Mutating a nanobody against barrier-to-autointegration factor

The target is barrier-to-autointegration factor from Schizophora, possibly a single domain of it.

Target sequence: MSETTQIKKYRKFAVPVTDLPGIGNVLGRRLNEAGFYEATDVFAQYLQLRKDAKLFKEWMKHTCNASSKQATDCCNYLDYWCKECL

Starting nanobody, numbered sequentially along the chain: QVQLVETGGGSVQAGDSLTLSCAASERIDSFYRMGWYRQVPGKEREPVAALHWLVGITNYADSVEGRFTISRDNAKNTMYLRMSSLKPEDTAVYYCAATARLSPYGLIRYWGQGTQVTVSS

Predicted complex (target, then binder):
């Protein structure tokens, strides 16, 4: 199965944020409380920050108290998604 | 502060088509996402279709894919849901929803009042 096919699953309807690397149940709940319910909501945030890794990681730390590792894991995957699908 | 008004609901026969409209009080291209949800009495509101402006993705629930089409007219600040090949199980109150940025760190979702769609067999 190609990586592109796996990445495309996050574009599916109603995929929860917890399917993203680095986002477990605790971070997922915090993201939901801030209004981010689906993986595509987080991806849209990454795009709105113009794919700036530093700004996105700071956003994760402020928004859901992500650790540096959790924020980096998520950010790297979203960047990989952009490079493979855009 | 954001107002969403659904129109176009009604009673139709199975196999018919119906188009719902959602008029917004603000520019629809300024929202983070917009979508349609539906609710059957006694059940939770479920997502039907969504449009993410920044990601450029249109999504549909599996139960409606191929039958429903979400679209927009930015000049009229209106989103549409074209429903074709309607089935009795599509009977529900349909809600328009829009997600806007509340702060640098949060989103807020606005809801319309709902419009009833009834599909008779």
């Amino acid at each position: 199965m190609s990586e592109t096919t796996q990445i495309k699953k996050y574009r599916k309807f109603a995929v929860p944020v917890t399917d993203l690397p680095g986002i477990g149940n605790v971070l997922g709940r915090r993201l939901n409380e801030a209004g981010f319910y689906e993986a595509t909501d987080v991806f849209a945030q990454y795009l709105q920050l113009r794919k700036d890794a530093k700004l996105f990681k700071e956003w994760m730390k402020h928004t859901c108290n992500a650790s540096s590792k959790q924020a980096t894991d998520c950010c790297n995957y979203l960047d990989y998604w952009c490079k493979e699908c855009l | 502060q954001v107002q969403l008004v659904e129109t176009g609901g009604g009673s139709v026969q199975a196999g018919d088509s119906l188009t719902l409209s959602c008029a917004a009080s603000e520019r629809i291209d300024s929202f983070y996402r917009m979508g349609w949800y539906r609710q059957v009495p006694g059940k939770e509101r479920e997502p039907v279709a969504a449009l993410h402006w920044l990601v450029g993705i249109t999504n549909y629930a599996d139960s409606v894919e191929g039958r429903f089409t979400i679209s927009r007219d930015n000049a009229k600040n209106t989103m549409y849901l074209r429903m074709s090949s309607l089935k009795p199980e599509d009977t529900a109150v349909y809600y328009c929803a829009a997600t806007a940025r509340l702060s640098p760190y949060g989103l807020i979702r606005y809801w319309g009042q709902g419009t009833q769609v009834t599909v008779s067999s």

All structures and effects here are computed predictions, and none has been confirmed by experiment.

What does G106M do in the nanobody's CDR3 loop? Gly106 only grazes the target's Ala34 and Phe36.

Prediction: The modelled interface improves greatly. Met106 rests against Ala34, and the nanobody's Pro104 gains a backbone hydrogen bond to the target's Trp59. Replacing a flexible glycine may steady the loop while adding contact. This variant becomes the working design, the base for each step until another improves on it.

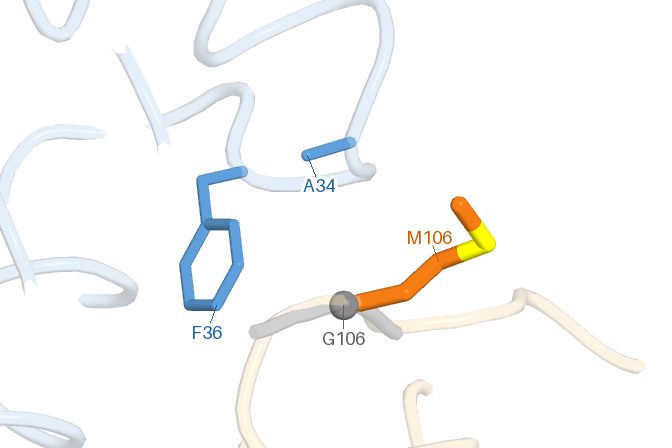
G106M beside the target's Ala34 and Phe36, with the old side chain gray, the new one orange and target residues blue. In every panel, a dashed line is a polar contact in that particular model; the text counts only contacts that most of the models share.

What happens with S30T+Y32L in CDR1? Ser30 has no lasting contact, while Tyr32 lies against the target's Asp41 and Ala44.

Prediction: Predicted affinity is about the same, and neither mutation is kept. Thr30 also makes no steady contact, and Leu32 just brushes Ala44. The nanobody's Leu54 picks up the target's Leu47, which may offset the lost ring contacts.

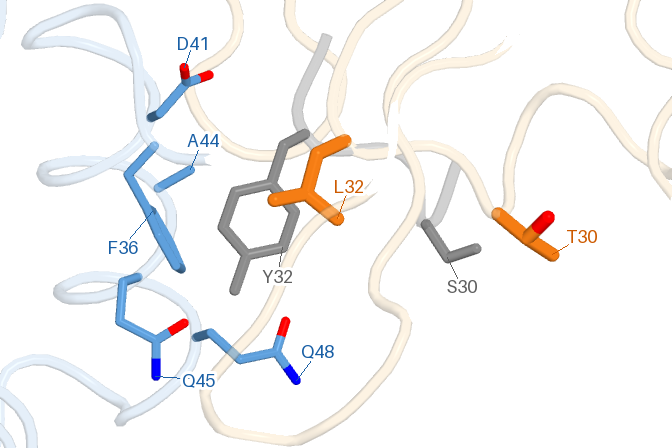
S30T+Y32L, with the target's Asp41, Ala44 and Gln45.

How does L107Y fare in CDR3? Leu107 makes a backbone-to-backbone hydrogen bond with the target's Ala34 and nestles against Gly35 and Phe36.

Prediction: The mutation is predicted to destabilize the complex severely, so Leu107 stays. The variant cannot be placed reliably on the target. A rigid ring may be too bulky where the two backbones run so close.

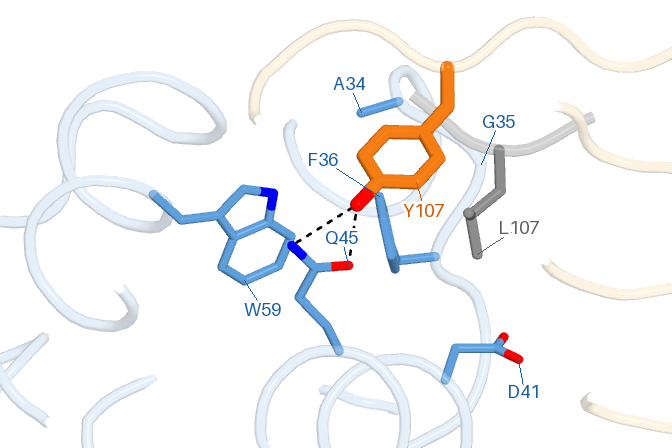
L107Y, with the target's Ala34, Gly35 and Phe36.

What about P104Y in the same loop? Pro104 touches the target through its backbone hydrogen bond to Trp59.

Prediction: The variant is predicted to bind more tightly, and Tyr104 joins the working design. It keeps the hydrogen bond and lays its ring against the target's Leu49 and Trp59, probably covering hydrophobic surface that proline could not reach.

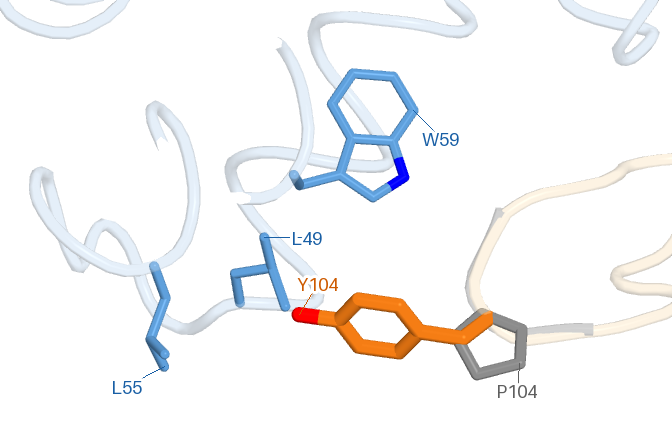
P104Y, with the target's Leu49, Leu55 and Trp59.

What follows from L54G in CDR2? Leu54 sits against the target's Ala44 and Gln48.

Prediction: Predicted affinity is far lower, and the mutation is dropped. No dependable binding arrangement emerges. Glycine removes the side chain and adds flexibility, either of which could unsettle this loop.

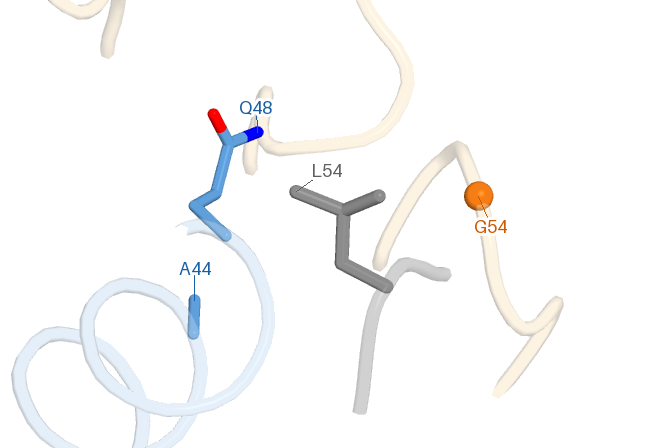
L54G laid onto the earlier design's pose, with the target's Ala44 and Gln48.

How does the complex respond to G56D+R101Q? Gly56 in CDR2 has no regular partner, and Arg101 in CDR3 hydrogen bonds to the target's Gln45.

Prediction: The pair is predicted to bind worse and is set aside. Asp56 finds no partner either, while Gln101 bonds to the target's Gln48 instead. A new salt bridge joins the nanobody's Asp62 to the target's Lys12. Losing the Gln45 bond may matter, but the two mutations cannot be judged separately.

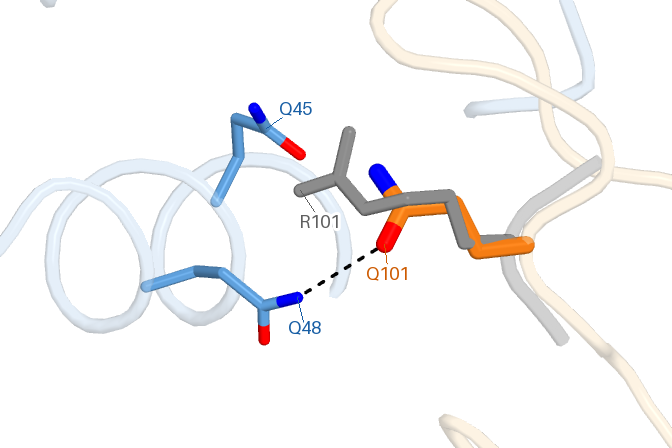
R101Q, with the target's Gln45 and Gln48.

What is the effect of Y32G? In the working design, Tyr32 contacts the target's Ala44 and Gln48 and hydrogen bonds to Gln45.

Prediction: The modelled interface deteriorates, so Tyr32 remains. Gly32 has no steady hold on the target, though the nanobody's Arg101 gains a bond to Gln48. Since leucine was tolerated in the earlier pair, this position may need hydrophobic bulk more than the ring itself.

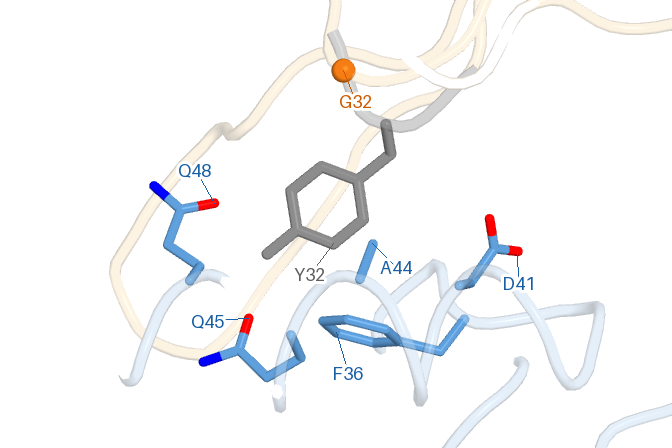
Y32G, with the target's Ala44, Gln45 and Gln48.

Where does Y105K lead? Tyr105 in CDR3 lies across the target's Trp59, His62 and Thr63.

Prediction: The variant is predicted to bind more weakly and is not kept. Lys105 retains only Thr63. In the nanobody, Tyr104 trades the target's Leu49 for His62, Leu107 loses contact with Asp41, and Arg101 gains a bond to Gln48. A slender, charged chain probably covers this aromatic patch less well than a flat ring.

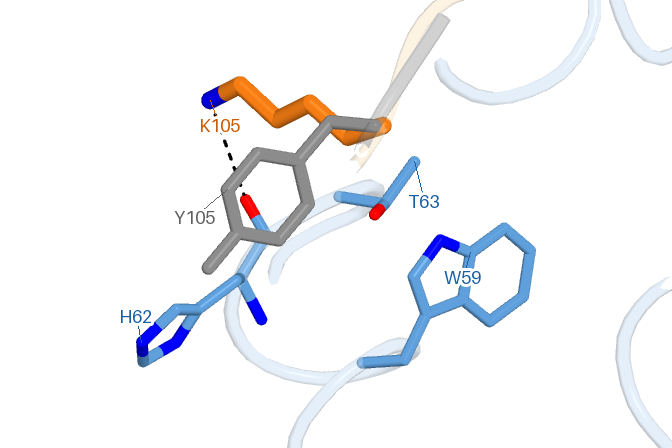
Y105K, with the target's Trp59, His62 and Thr63.

What does Y32I do? It replaces the tyrosine that touches the target's Ala44 and Gln48 and bonds to Gln45.

Prediction: Predicted affinity is essentially unchanged, and the working design keeps Tyr32. Ile32 only skims Ala44, while the nanobody's Leu54 gains the target's Leu47, just as it did alongside Leu32. A branched hydrophobic residue seems an adequate substitute, perhaps helped by that adjustment.

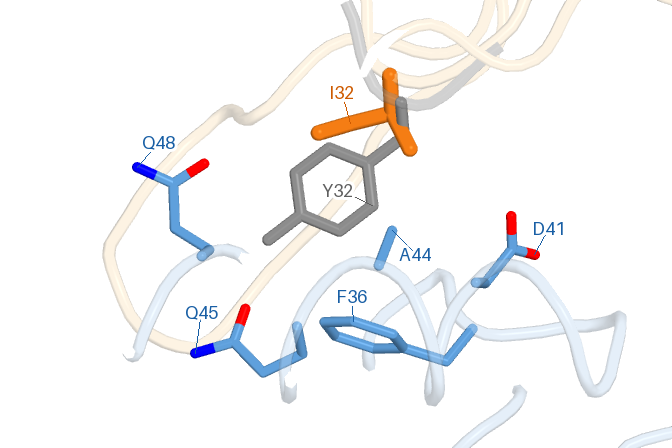
Y32I, with the target's Ala44, Gln45 and Gln48.

And Y32E? The same contacts between Tyr32 and the target's Ala44, Gln45 and Gln48 are in play.

Prediction: This mutation is predicted to destabilize the complex and is discarded. The nanobody shifts, with Glu32 and Arg101 bonding to Gln48 and Arg109 touching the target's Tyr37. Its Arg33 loses the salt bridge to the target's Asp41 and its packing against Glu38, and Pro47 leaves the target's Phe13. A negative charge near Asp41 could be driving the move.

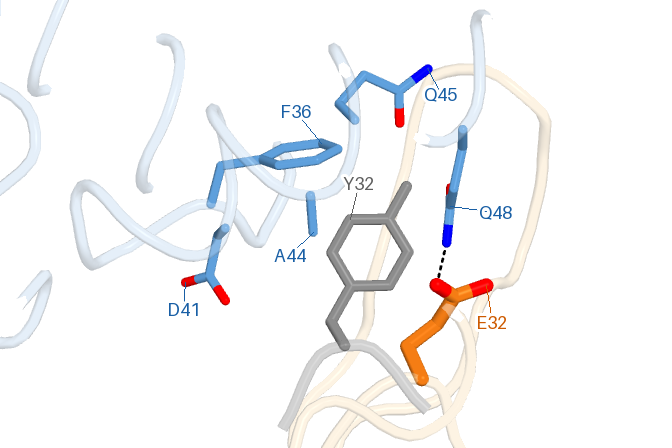
Y32E, with the target's Asp41, Ala44, Gln45 and Gln48.

What comes of R33Y in CDR1? Arg33 leans on the target's Glu38 and forms salt bridges with both Glu38 and Asp41.

Prediction: The variant is predicted to bind far worse, so Arg33 stays. Tyr33 makes no consistent contact. A neutral ring cannot balance two acidic side chains, which suggests that this charge pairing anchors the interface.

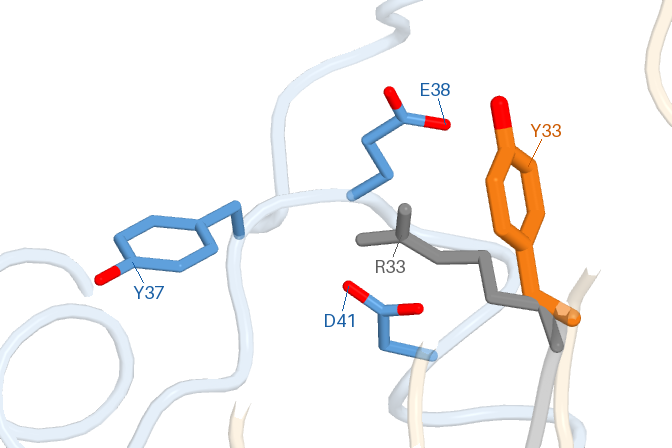
R33Y, with the target's Tyr37, Glu38 and Asp41.

How does H52Y play out in CDR2? His52 touches the target's Thr40 and hydrogen bonds to it.

Prediction: Predicted affinity is higher, and Tyr52 enters the working design. It lies along the target's Thr40, Asp41 and Ala44 and bonds to both the backbone and side chain of Asp41, so its longer reach probably helps. Nearby, the nanobody's Tyr32 now bonds to the backbones of Asp41 and Gln45 in place of the Gln45 side chain. Pro47 gains the target's Ala14, while Arg33 and Leu54 lose packing against Glu38 and Ala44, respectively.

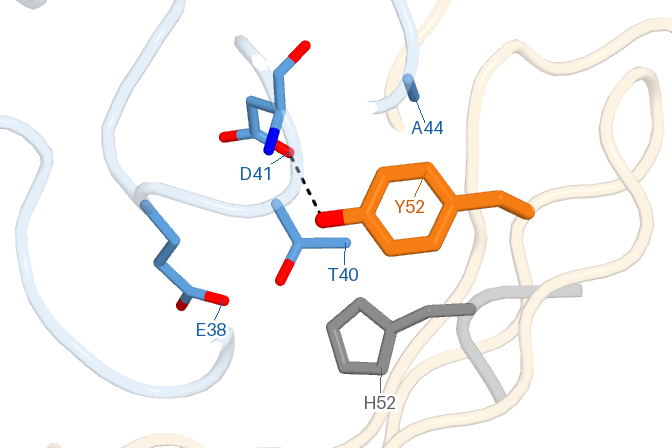
H52Y, with the target's Glu38, Thr40, Asp41 and Ala44.

What does Y32S do in this setting? Tyr32 now holds the backbones of the target's Asp41 and Gln45 and rests against Ala44 and Gln48.

Prediction: The modelled interface deteriorates sharply, and the mutation is left behind. Ser32 has no lasting contact, the nanobody moves, and its Tyr52 loses both bonds and its packing with Asp41. Bulk at position 32 may help hold Tyr52 in place.

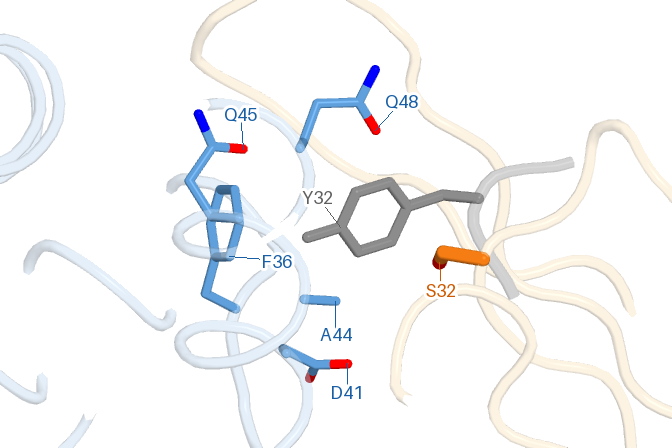
Y32S, with the target's Asp41, Ala44, Gln45 and Gln48.

What happens with R101L+L107M in CDR3? Arg101 bonds to the target's Gln45 and Gln48, while Leu107 has its backbone bond to Ala34 and sits against Gly35 and Phe36.

Prediction: The pair is predicted to bind much more weakly, and neither is kept. Leu101 merely grazes Gln48. Met107 preserves leucine's contacts and adds the target's Asp41, while the nanobody's Ile57 loses the target's Thr40. The missing arginine bonds are a plausible cause, though methionine may contribute.

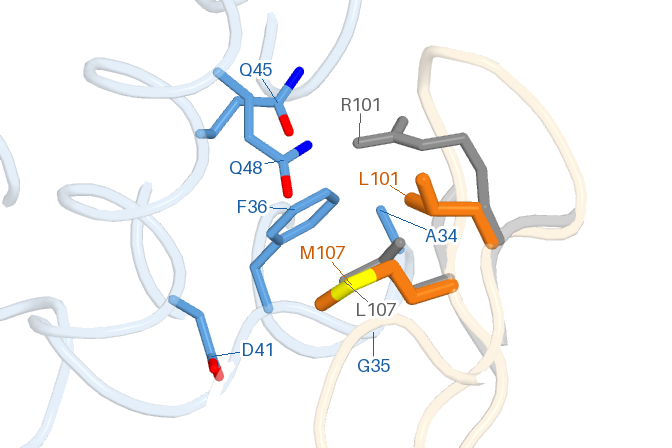
R101L+L107M, with the target's Ala34, Phe36, Gln45 and Gln48.

What is the effect of Y52F? Tyr52 lies along the target's Thr40, Asp41 and Ala44, with two hydrogen bonds to Asp41.

Prediction: Predicted affinity is much lower, so Tyr52 remains. Phe52 still touches Thr40 and Ala44 but loses Asp41 entirely. The nanobody's Val55 and Ile57 also let go of the target's Gln48 and Thr40, respectively. Only a hydroxyl has been removed, which points to its hydrogen bonds as tyrosine's main advantage.

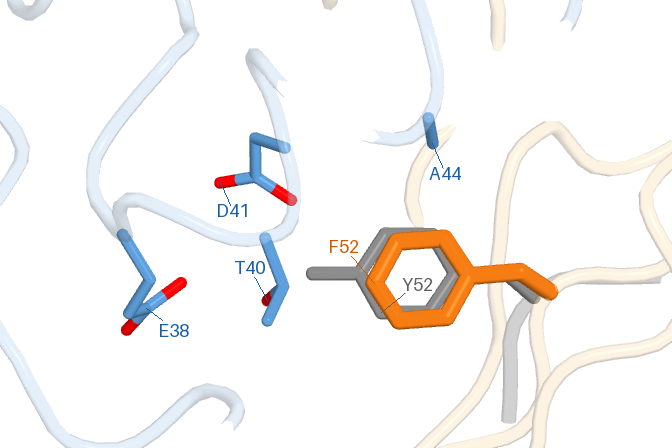
Y52F, with the target's Thr40, Asp41 and Ala44.

How about L107D? Leu107 still bonds through its backbone to the target's Ala34 and fits against Gly35 and Phe36.

Prediction: The mutation is predicted to destabilize the complex strongly and is dropped. There is no trustworthy placement from which to read contacts. Burying a charge against this largely nonpolar stretch would probably be costly.

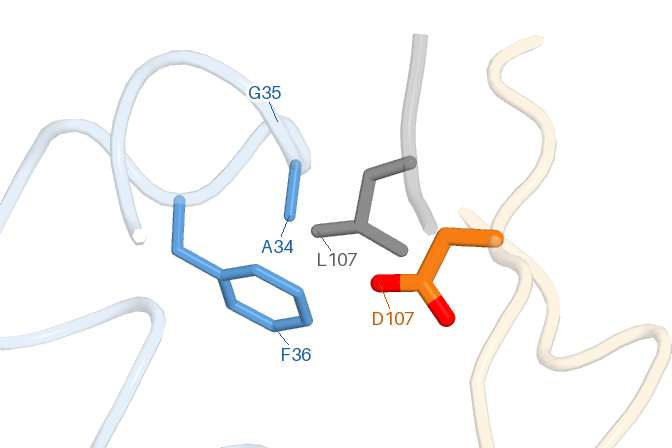
L107D, with the target's Ala34, Gly35 and Phe36.

What does L54F bring? At this point, Leu54 has only a light touch on the target's Gln48.

Prediction: The variant is predicted to bind about as well, and Leu54 is retained. Phe54 touches Gln48 just as lightly, while the nanobody's Ile57 and Met106 lose the target's Thr40 and Ala34, respectively. Together with the glycine result, this suggests that the position needs a side chain but gains nothing from a larger one.

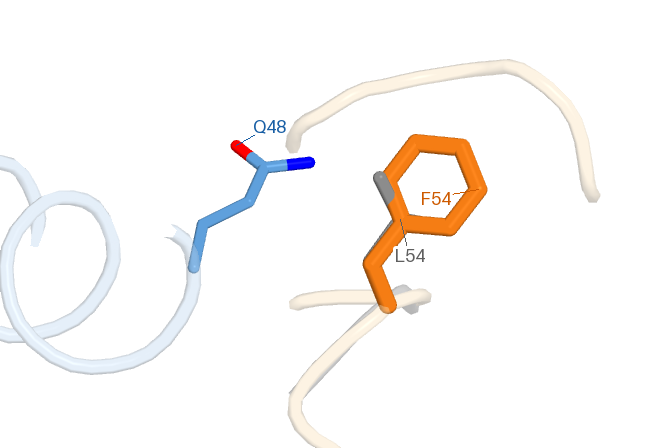
L54F, with the target's Gln48.

How does L107F fare? It exchanges the leucine beside the target's Ala34, Gly35 and Phe36 for a purely hydrophobic ring.

Prediction: The modelled interface deteriorates badly, and Leu107 stays. As with tyrosine, the nanobody finds no convincing position. Hydrophobicity alone seems insufficient here, and leucine's size and shape probably matter too.

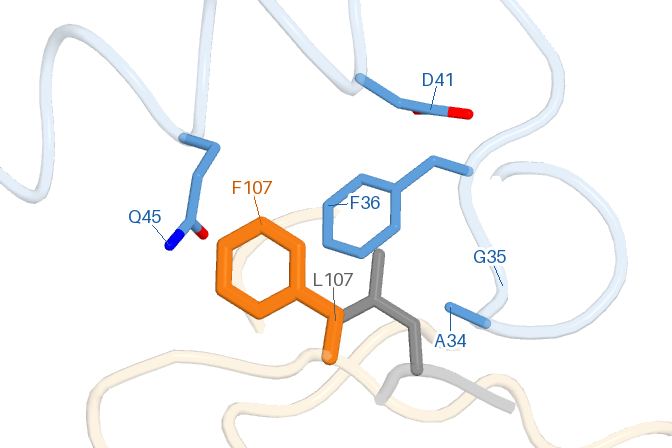
L107F, with the target's Ala34, Gly35 and Phe36.

What follows from A50E+M106R? Ala50 in CDR2 currently has no steady contact, and Met106 rests against the target's Ala34.

Prediction: The pair is predicted to stabilize the complex, and both mutations are kept. Glu50 lies against the target's Phe13 but also sits near the like-charged Glu38. Arg106 lightly touches the target's Glu33, Ala34 and Phe36. These contacts do not clearly explain the gain, and neither mutation can be credited alone.

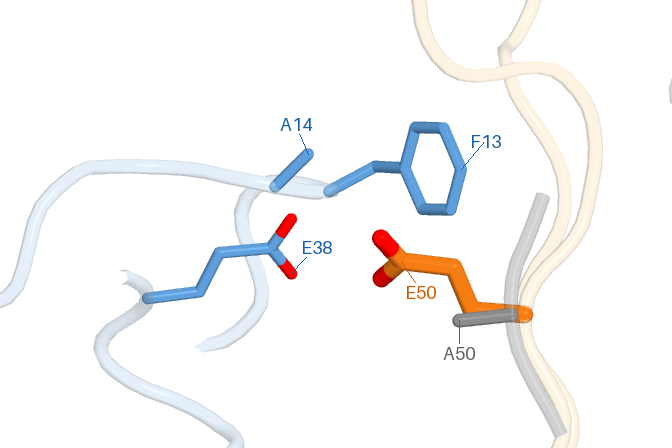
A50E+M106R, with the target's Phe13, Ala14 and Glu38.

The best design overall carries A50E+H52Y+P104Y+G106R relative to the start. It is predicted to bind far better than the starting nanobody, with a confidently modelled interface.

Final sequence: QVQLVETGGGSVQAGDSLTLSCAASERIDSFYRMGWYRQVPGKEREPVAELYWLVGITNYADSVEGRFTISRDNAKNTMYLRMSSLKPEDTAVYYCAATARLSYYRLIRYWGQGTQVTVSS

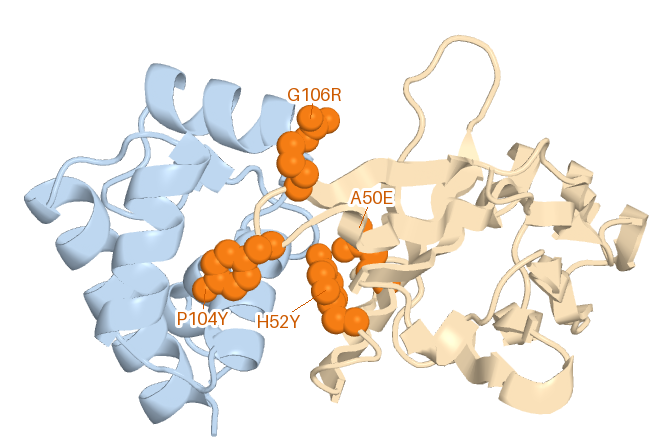
The whole final complex, with the target pale blue, the nanobody pale orange and side chains that differ from the start as orange spheres.

Against this target, the predictions favor a nanobody that meets the acidic Glu38 and Asp41 with a positive Arg33 and a hydroxyl-bearing Tyr52. They favor aromatic rings at nanobody positions 104 and 105, over the target's Leu49, Trp59, His62 and Thr63, and leucine at 107, against Gly35 and Phe36. Arg101 appears useful for bonding to the target's Gln45 and Gln48, though it was only changed in pairs.

Other nanobody positions allow more choice. Position 32 takes tyrosine or, at least before Tyr52 is present, a branched hydrophobic residue. Position 54 accepts leucine or phenylalanine. At 106, methionine is favored over glycine, and arginine works in combination with Glu50.

The predictions argue against glycine at 32 or 54, serine or glutamate at 32, lysine at 105, and a ring or an acid at 107. They also strongly disfavor removing the charge at 33 or the hydroxyl at 52, the two groups that converge on the target's Asp41.